# A nanobody against dihydrofolate synthase

Our target is dihydrofolate synthase from Euryarchaeota, possibly a single domain of it: MTSPSVVLLGMSRKADLKATLEPVVSAFSEGDRFPRVVLTEPKSGRNPAVSVDELSEVMRSMGVRQPTTIEKAPERAFEMAGGLAREIDAELLVIGSVYLVGDLLEYVVERNGLELWDELMAH

Our starting binder is a nanobody: QVQLQESGGGLVQAGGSLRLSCAASGSISSIKLIGWYRQAPGKEREQVAGILGRRILIYADSVKGRFTISRDNDTVYLQMNSLKPEDTAVYYCAAYTDLRGYLSGDANYWGQGTQVTVSS

Predicted starting complex, target first:
């Protein structure tokens, strides 16, 4: 039995964004509860992130009809996605560039994200 | 002091599956993140998946939908499905007690690596 999921997604610029996202979108469409998706823009990388508008458009073009929340700032996106995960007792899936993960870990270590971290890890 | 021991590598045909295990022992209470990395010949080592604590699952975009990370007590698993020849690499388990090293790939502890070879 699959636990519900919240997905935090942010990507570095790719030549074929649709091809990169297709496995992710397909996984969300098959057999599981549809996840809540939060889109963000990693800020740690050398190249600009894929904009949340472009991500949203590509996902919509691939058939994603469910709510997609947009929050450009990774730390606020983490607060939103983590809060949703706690609210529905879901796993938080962080998908995308390594720079997104770096932004999150910096937030967790340096800021009040530690409280949210503790809540998500307590179970 | 933490010890990490990988197992589960081997030779598999394209389309097949393998499950890697990373058993952590020693002073493991300080571990905040355990991750899987891979390095193919001539390529940079790359992050594949990680588990932060128990419930935050991290995936590289190239493997999501095919690979699943999970944890049972002190053992972290990487289930690899629909394997492709390009997944051929040495897979390393890594543990972080200091998350500041994550972006630079400076894990505090590394396993010895396990070879995964996917043939056509």
């Amino acid at each position: 039995m699959t636990s519900p999921s919240v997905v935090l997604l942010g990507m570095s610029r790719k030549a074929d964004l649709k091809a990169t996202l297709e496995p992710v979108v397909s996984a969300f469409s098959e057999g599981d509860r549809f996840p809540r998706v939060v889109l963000t823009e990693p800020k740690s990388g050398r190249n600009p992130a894929v904009s949340v508008d472009e991500l949203s458009e590509v996902m919509r073009s691939m058939g994603v009809r469910q709510p997609t929340t947009i929050e450009k700032a990774p730390e606020r996106a983490f607060e939103m996605a983590g809060g949703l995960a706690r609210e529905i007792d879901a796993e938080l899936l962080v998908i995308g560039s390594v720079y997104l993960v770096g932004d999150l870990l910096e937030y967790v270590v340096e800021r009040n994200g530690l409280e949210l971290w503790d809540e998500l890890m307590a179970h | 002091q933490v010890q990490l021991q990988e197992s589960g590598g081997g030779l598999v045909q394209a389309g097949g599956s393998l499950r890697l295990s990373c058993a952590a022992s020693g002073s493991i209470s300080s571990i905040k993140l355990i991750g899987w990395y891979r390095q193919a010949p001539g390529k940079e080592r790359e992050q594949v998946a990680g588990i932060l604590g128990r419930r935050i699952l991290i995936y590289a975009d190239s493997v999501k939908g095919r690979f699943t990370i999970s944890r049972d007590n002190d053992t972290v698993y990487l289930q690899m499905n629909s394997l492709k020849p390009e997944d051929t690499a040495v897979y390393y388990c890594a543990a972080y007690t200091d998350l500041r090293g994550y972006l630079s790939g400076d894990a505090n502890y590394w396993g010895q690596g396990t070879q995964v070879t996917v043939s056509s």

The site includes a target strand, Leu92 to Gly96, preceded by a loop bearing the acidic Asp89 and Glu91. Nearby helices offer hydrophobic side chains, including Val101, Leu105, Leu120 and Met121. The nanobody pairs the backbone of its CDR2 with that strand and rests CDR3 against the helix carrying target Val101.

Residues are numbered sequentially along each chain, without an antibody scheme. All the structures and binding effects we discuss are computed, not measured. Each trial is compared with the current lead, the best design so far.

## CDR2 and its surroundings

Trial 1 makes L52K/L57K in CDR2, and predicted affinity falls. Binder Leu52 normally lies against target Trp117, while binder Leu57 touches target Glu91 and Leu93 and pairs with the strand's backbone. The variant cannot be placed reliably, so we can only infer that charged lysines are poor replacements for this hydrophobic packing.

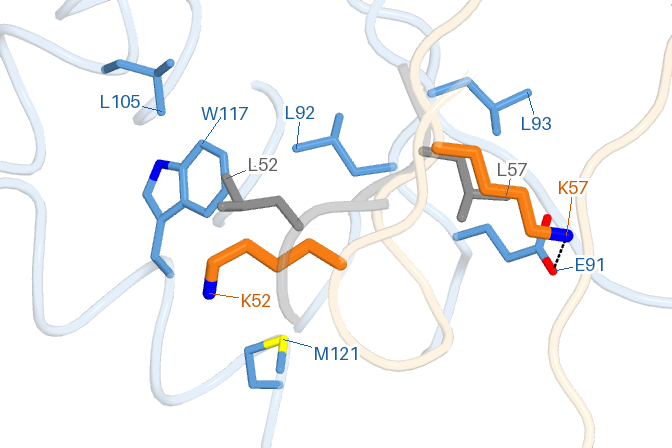
L52K/L57K near target Glu91, Leu93 and Trp117, with old side chains gray, new ones orange and target residues blue. Here and below, any dashes link polar atoms that lie close in one sampled model; the text counts only contacts that most of the models share.

Trial 2, R55S/I58T, is predicted to bind worse. Serine cannot supply the salt bridge from binder Arg55 to target Asp89, and threonine puts a hydroxyl where binder Ile58 meets target Val101. Either could matter, and the variant's position is uncertain.

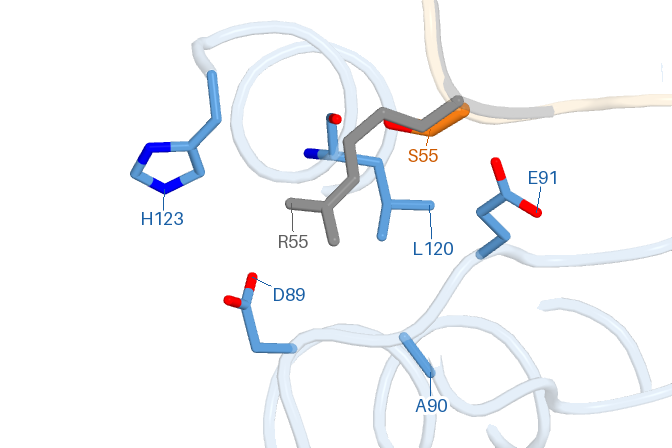
R55S, laid onto the earlier pose, near target Asp89 and Glu91.

In trial 3 we have G53V, and the predicted effect is negative. Binder Gly53 only grazes target Met121. No dependable structure emerges for the variant, but the loop may need glycine's small size or backbone freedom.

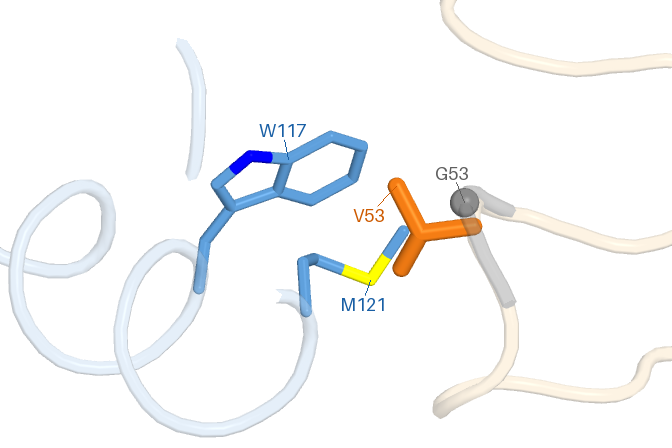
G53V, laid onto the earlier pose, beside target Trp117 and Met121.

With I56L/L57R in trial 4, predicted affinity falls. One substitution reshapes the side chain touching target Leu120, and the other brings a charge beside target Glu91 and Leu93. The binding mode is unresolved, though as in trial 1, binder position 57 may prefer to stay hydrophobic.

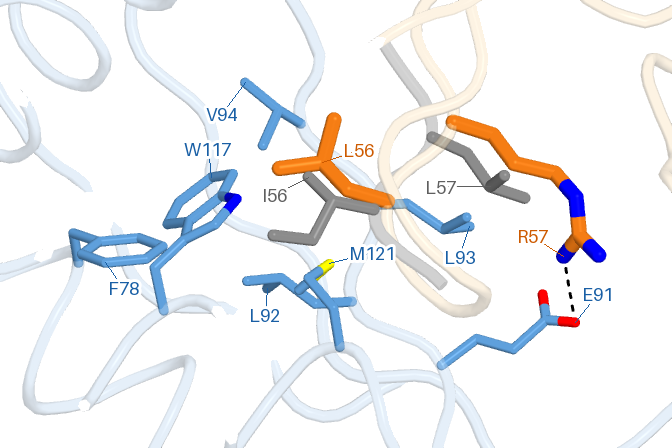
I56L/L57R near target Glu91 to Val94 and Trp117.

Trial 5 is I58V, which is predicted to bind worse. Valine trims one carbon from the binder side chain resting on target Val101. We have no trustworthy new contacts, but a need for isoleucine's reach would fit both this and the earlier threonine.

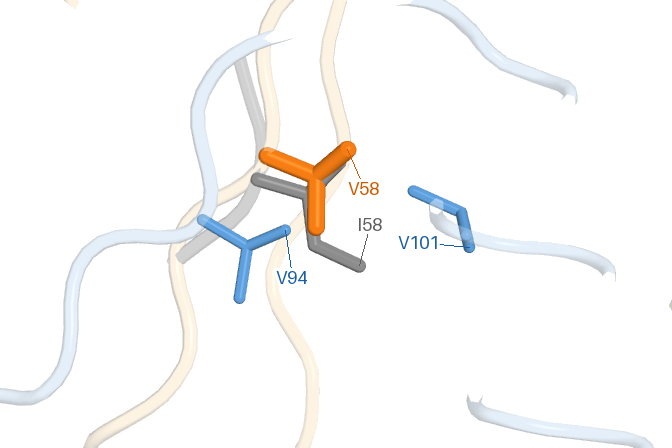
I58V beside target Val94 and Val101.

Trial 6 spans CDR1 and CDR2 with L33F/R55Y, and its predicted effect is negative. Binder Leu33 has no consistent target contact at this stage, while tyrosine at 55 removes the charge that pairs with target Asp89. The complex is too uncertain to explain the result, and the starting design remains the current lead.

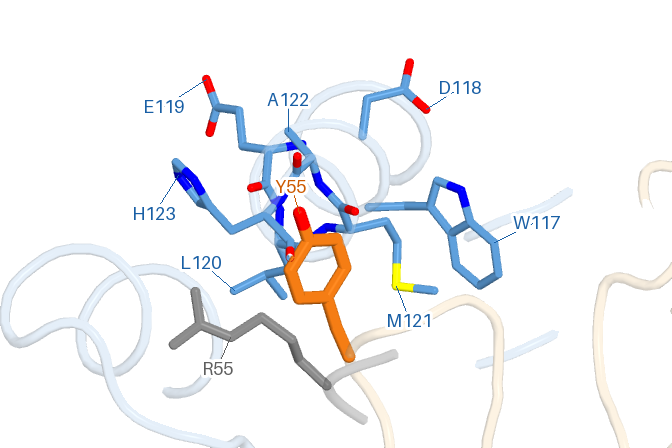
R55Y, laid onto the earlier pose, near target Trp117 to His123.

## Along the target strand and its acidic loop

Trial 7, R55K/Y59N, leaves predicted affinity about the same and is not kept. Binder Lys55 preserves the salt bridge to target Asp89 and the backbone bond to Leu92, and touches His123. Binder Asn59 gives up packing against target Leu93 but bonds through its backbone to Gly96 as well as Val94. Binder Lys64 leaves target Val24, so gains and losses may cancel.

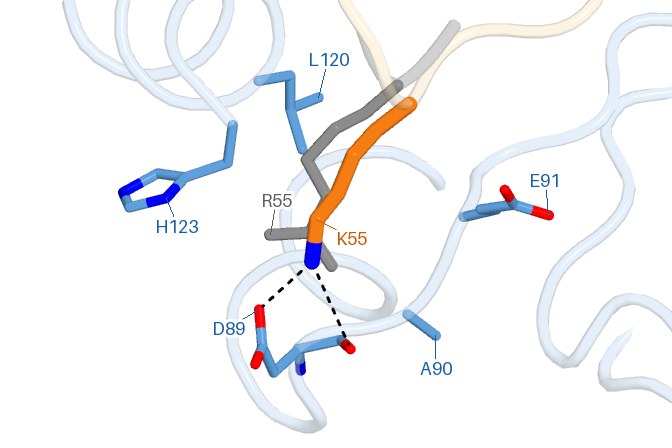
R55K near target Asp89 and His123.

Trial 8 makes Y59V, and predicted affinity rises. Like tyrosine, valine touches target Leu93 and bonds to the Val94 backbone, while binder Arg55 gains contact with target Leu120 and His123. A compact, strand-favoring hydrophobic residue may help CDR2 settle in a way asparagine does not. This becomes the current lead.

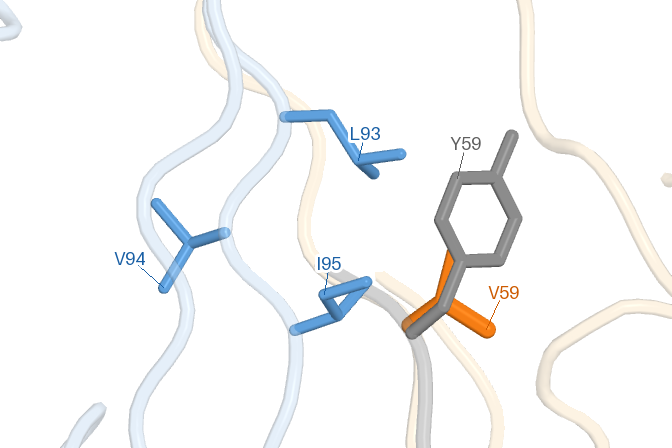
Y59V beside target Leu93, Val94 and Ile95.

For R54K, in trial 9, the predicted effect is neutral. Lysine still touches target His123 but loses Met121, and binder Leu52 loses target Leu105. Those contacts appear dispensable here. We keep binder Arg54.

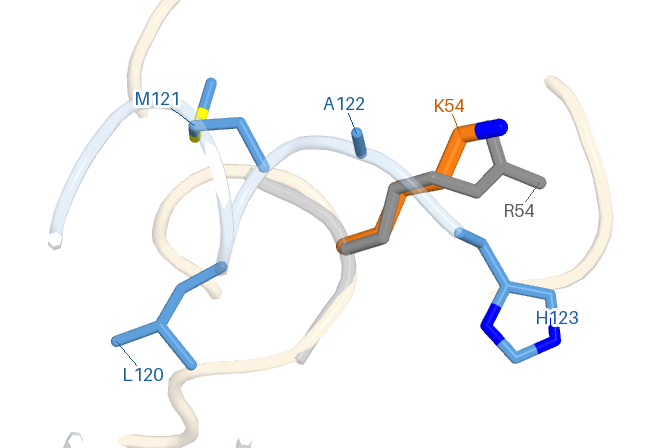
R54K near target Leu120 to His123.

Trial 10 brings R55V/I56T, and the design is predicted to bind better. The binder shifts, and its residues exchange jobs. Binder position 56 leaves target Trp117 and Leu120 to pair with the backbones of Leu92 and Val94, while binder Leu57 releases Glu91 and Leu92. Binder Val55 now lies against target Leu92 and Trp117, suitably hydrophobic company.

The salt bridge to target Asp89 passes from binder position 55 to Arg54, which also bonds to the backbones of target Ala90 and Leu92. This new register plausibly explains the gain, though we cannot credit either substitution alone. Both are carried forward.

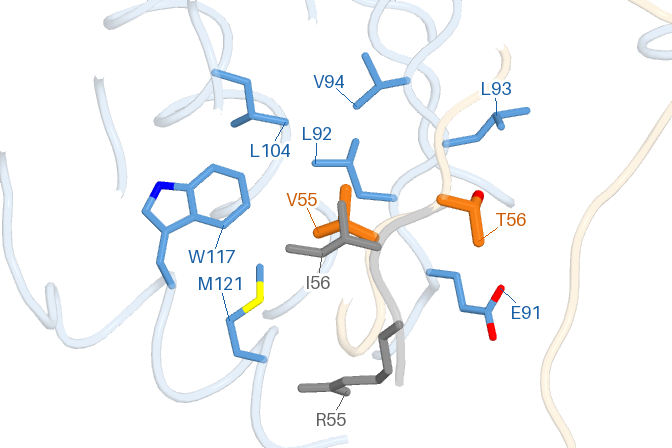
R55V/I56T near target Leu92, Val94 and Trp117, with the old binder laid onto the new pose.

With G53L/T56Y in trial 11, predicted affinity falls sharply. Binder Tyr56 keeps the backbone pairing, touches target Glu91 and Leu93, and hydrogen-bonds to Glu91. Binder Leu53 presses on target Met121, while binder Leu52 loses that contact and binder Leu103 loses target Leu105. These changes hardly explain so large a drop, although trial 3 makes the loss of glycine a suspect.

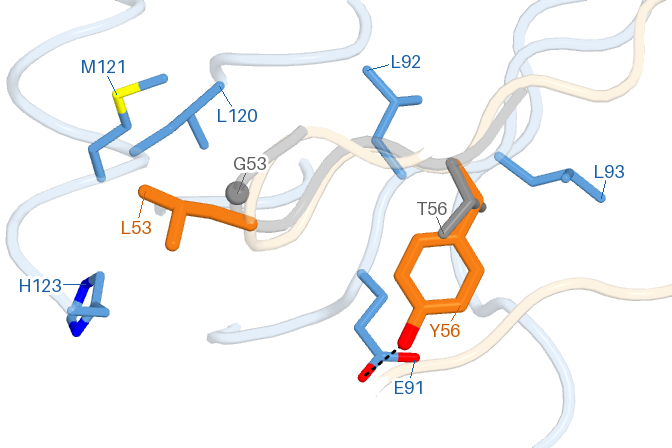
G53L/T56Y near target Glu91, Leu93 and Met121.

Trial 12, R54Y, has a negative predicted effect. Tyrosine lies against target Ala85, Glu91, Leu92 and Leu120, but forfeits the Asp89 salt bridge and the bonds to the Ala90 and Leu120 backbones. Aromatic packing apparently cannot replace that polar network.

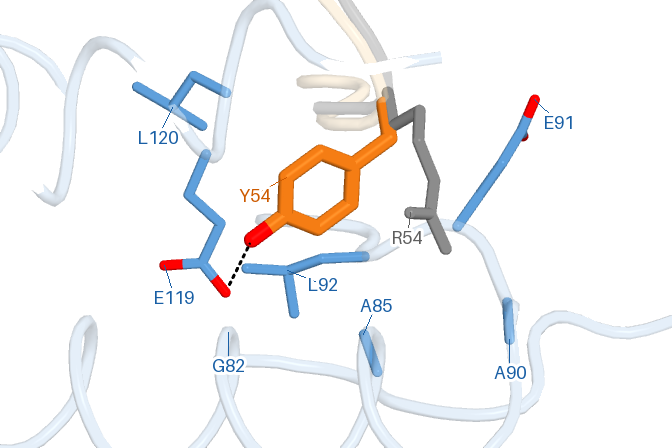
R54Y among target Ala85, Glu91, Leu92 and Leu120.

## The strand's side chains and the helix facing CDR3

Trial 13 combines CDR2 and CDR3 substitutions, T56L/L103D, and the predicted effect is positive. Binder Leu56 retains the backbone pairing and adds packing against target Glu91 and Leu93; binder Arg54 also reaches Glu91. Binder Leu103 had rested on target Gly102, Leu105 and Glu106, whereas aspartate merely brushes Gly102. Both substitutions enter the current lead.

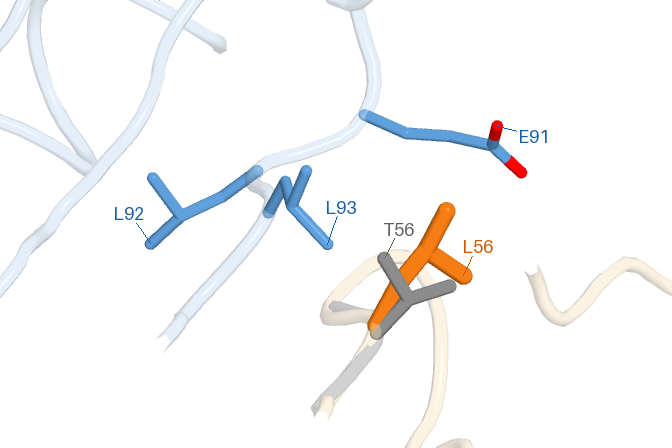
T56L beside target Glu91, Leu92 and Leu93.

Trial 14 makes the reversal D103L, and predicted affinity holds steady. Leucine touches target Val98 and Gly102, and binder Leu99 gains target Leu105, without evident benefit. This points to T56L as the source of the previous gain, probably because it covers target Leu93 and the nonpolar stem of Glu91. Binder Asp103 stays.

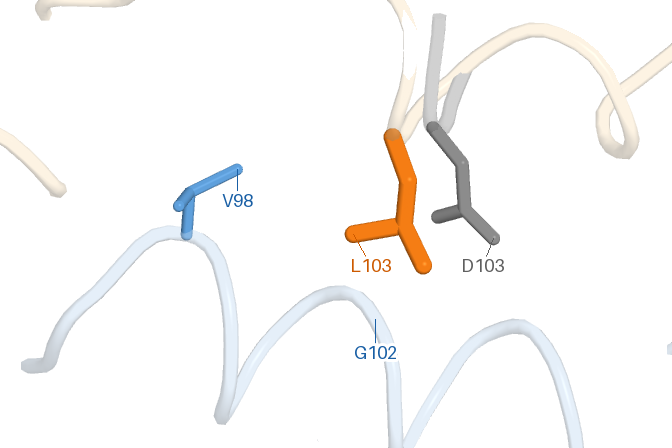
D103L beside target Val98 and Gly102.

## Between the acidic loop and the target's C terminus

Trial 15 revisits R54K, which is predicted to bind about equally well and is not adopted. Lysine loses arginine's side-chain bonds to the backbones of target Asp89 and Ala90, but keeps the salt bridge and the backbone pairing with Leu92 and Leu120. Set beside tyrosine, this suggests that a flexible, positive side chain is what matters.

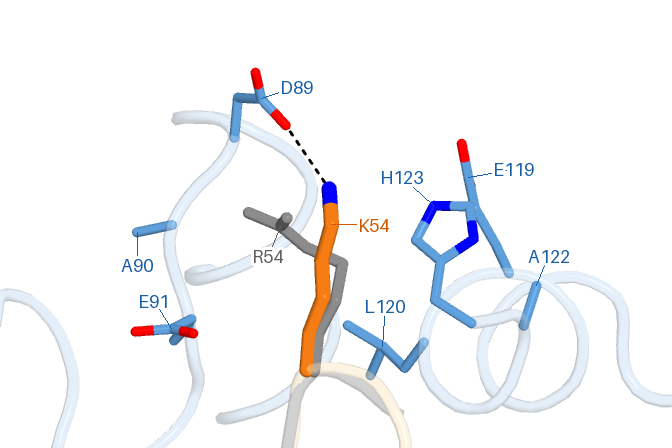
R54K near target Asp89, Glu91 and Leu120.

Trial 16 makes R54Y/V55R, and the design is predicted to bind far worse. The binder shifts, leaving Tyr54 against target His123. Binder Arg55 takes over the backbone bonds to target Leu92 and Leu120 and reaches the Ala85 and Ala90 backbones, but forms no salt bridge. Binder Leu56 loses target Glu91, Leu92 and Leu93 and meets Phe78 instead. Moving the charge one place along seems to disrupt both the salt bridge and the strand packing.

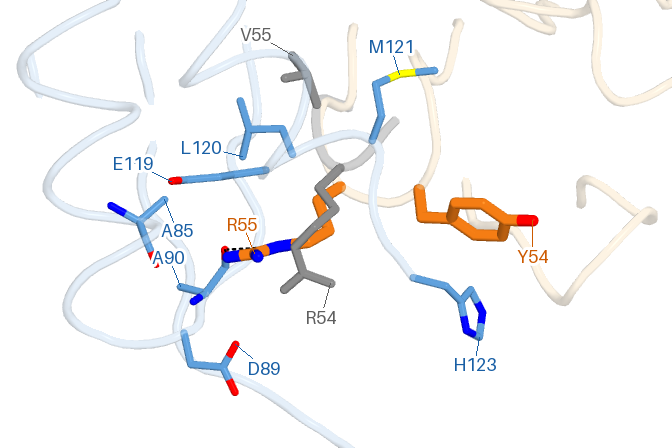
R54Y/V55R near target Ala85, Asp89, Leu120 and His123.

## The whole interface

The best design comes from trial 13. It carries R55V/I56L/Y59V/L103D and is predicted to bind far better than the start, with a confidently modelled interface.

Its sequence is: QVQLQESGGGLVQAGGSLRLSCAASGSISSIKLIGWYRQAPGKEREQVAGILGRVLLIVADSVKGRFTISRDNDTVYLQMNSLKPEDTAVYYCAAYTDLRGYDSGDANYWGQGTQVTVSS

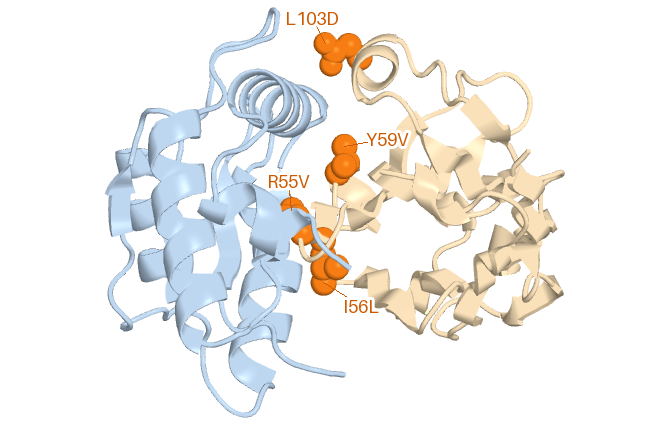
The final complex, with the target pale blue, the binder pale orange and side chains that differ from the start as orange spheres.

So what does this target want? The predictions favor a CDR2 that pairs with its strand, with binder Arg54, Leu56 and Ile58 bonding along the backbones of target Leu92, Val94 and Gly96. They favor arginine or lysine at binder position 54 for target Asp89, leucine at 56 over target Glu91 and Leu93, and compact valine at 59. Valine suits binder position 55 in this register, though its contribution is never isolated. Hydrophobic support comes from binder Leu57 and Tyr102 around target Val101, while binder position 103 accepts leucine or aspartate.

The predictions argue against enlarging binder Gly53, shortening Ile58 or putting tyrosine at 54. On the weaker evidence of paired substitutions, they also disfavor a positive charge at 57.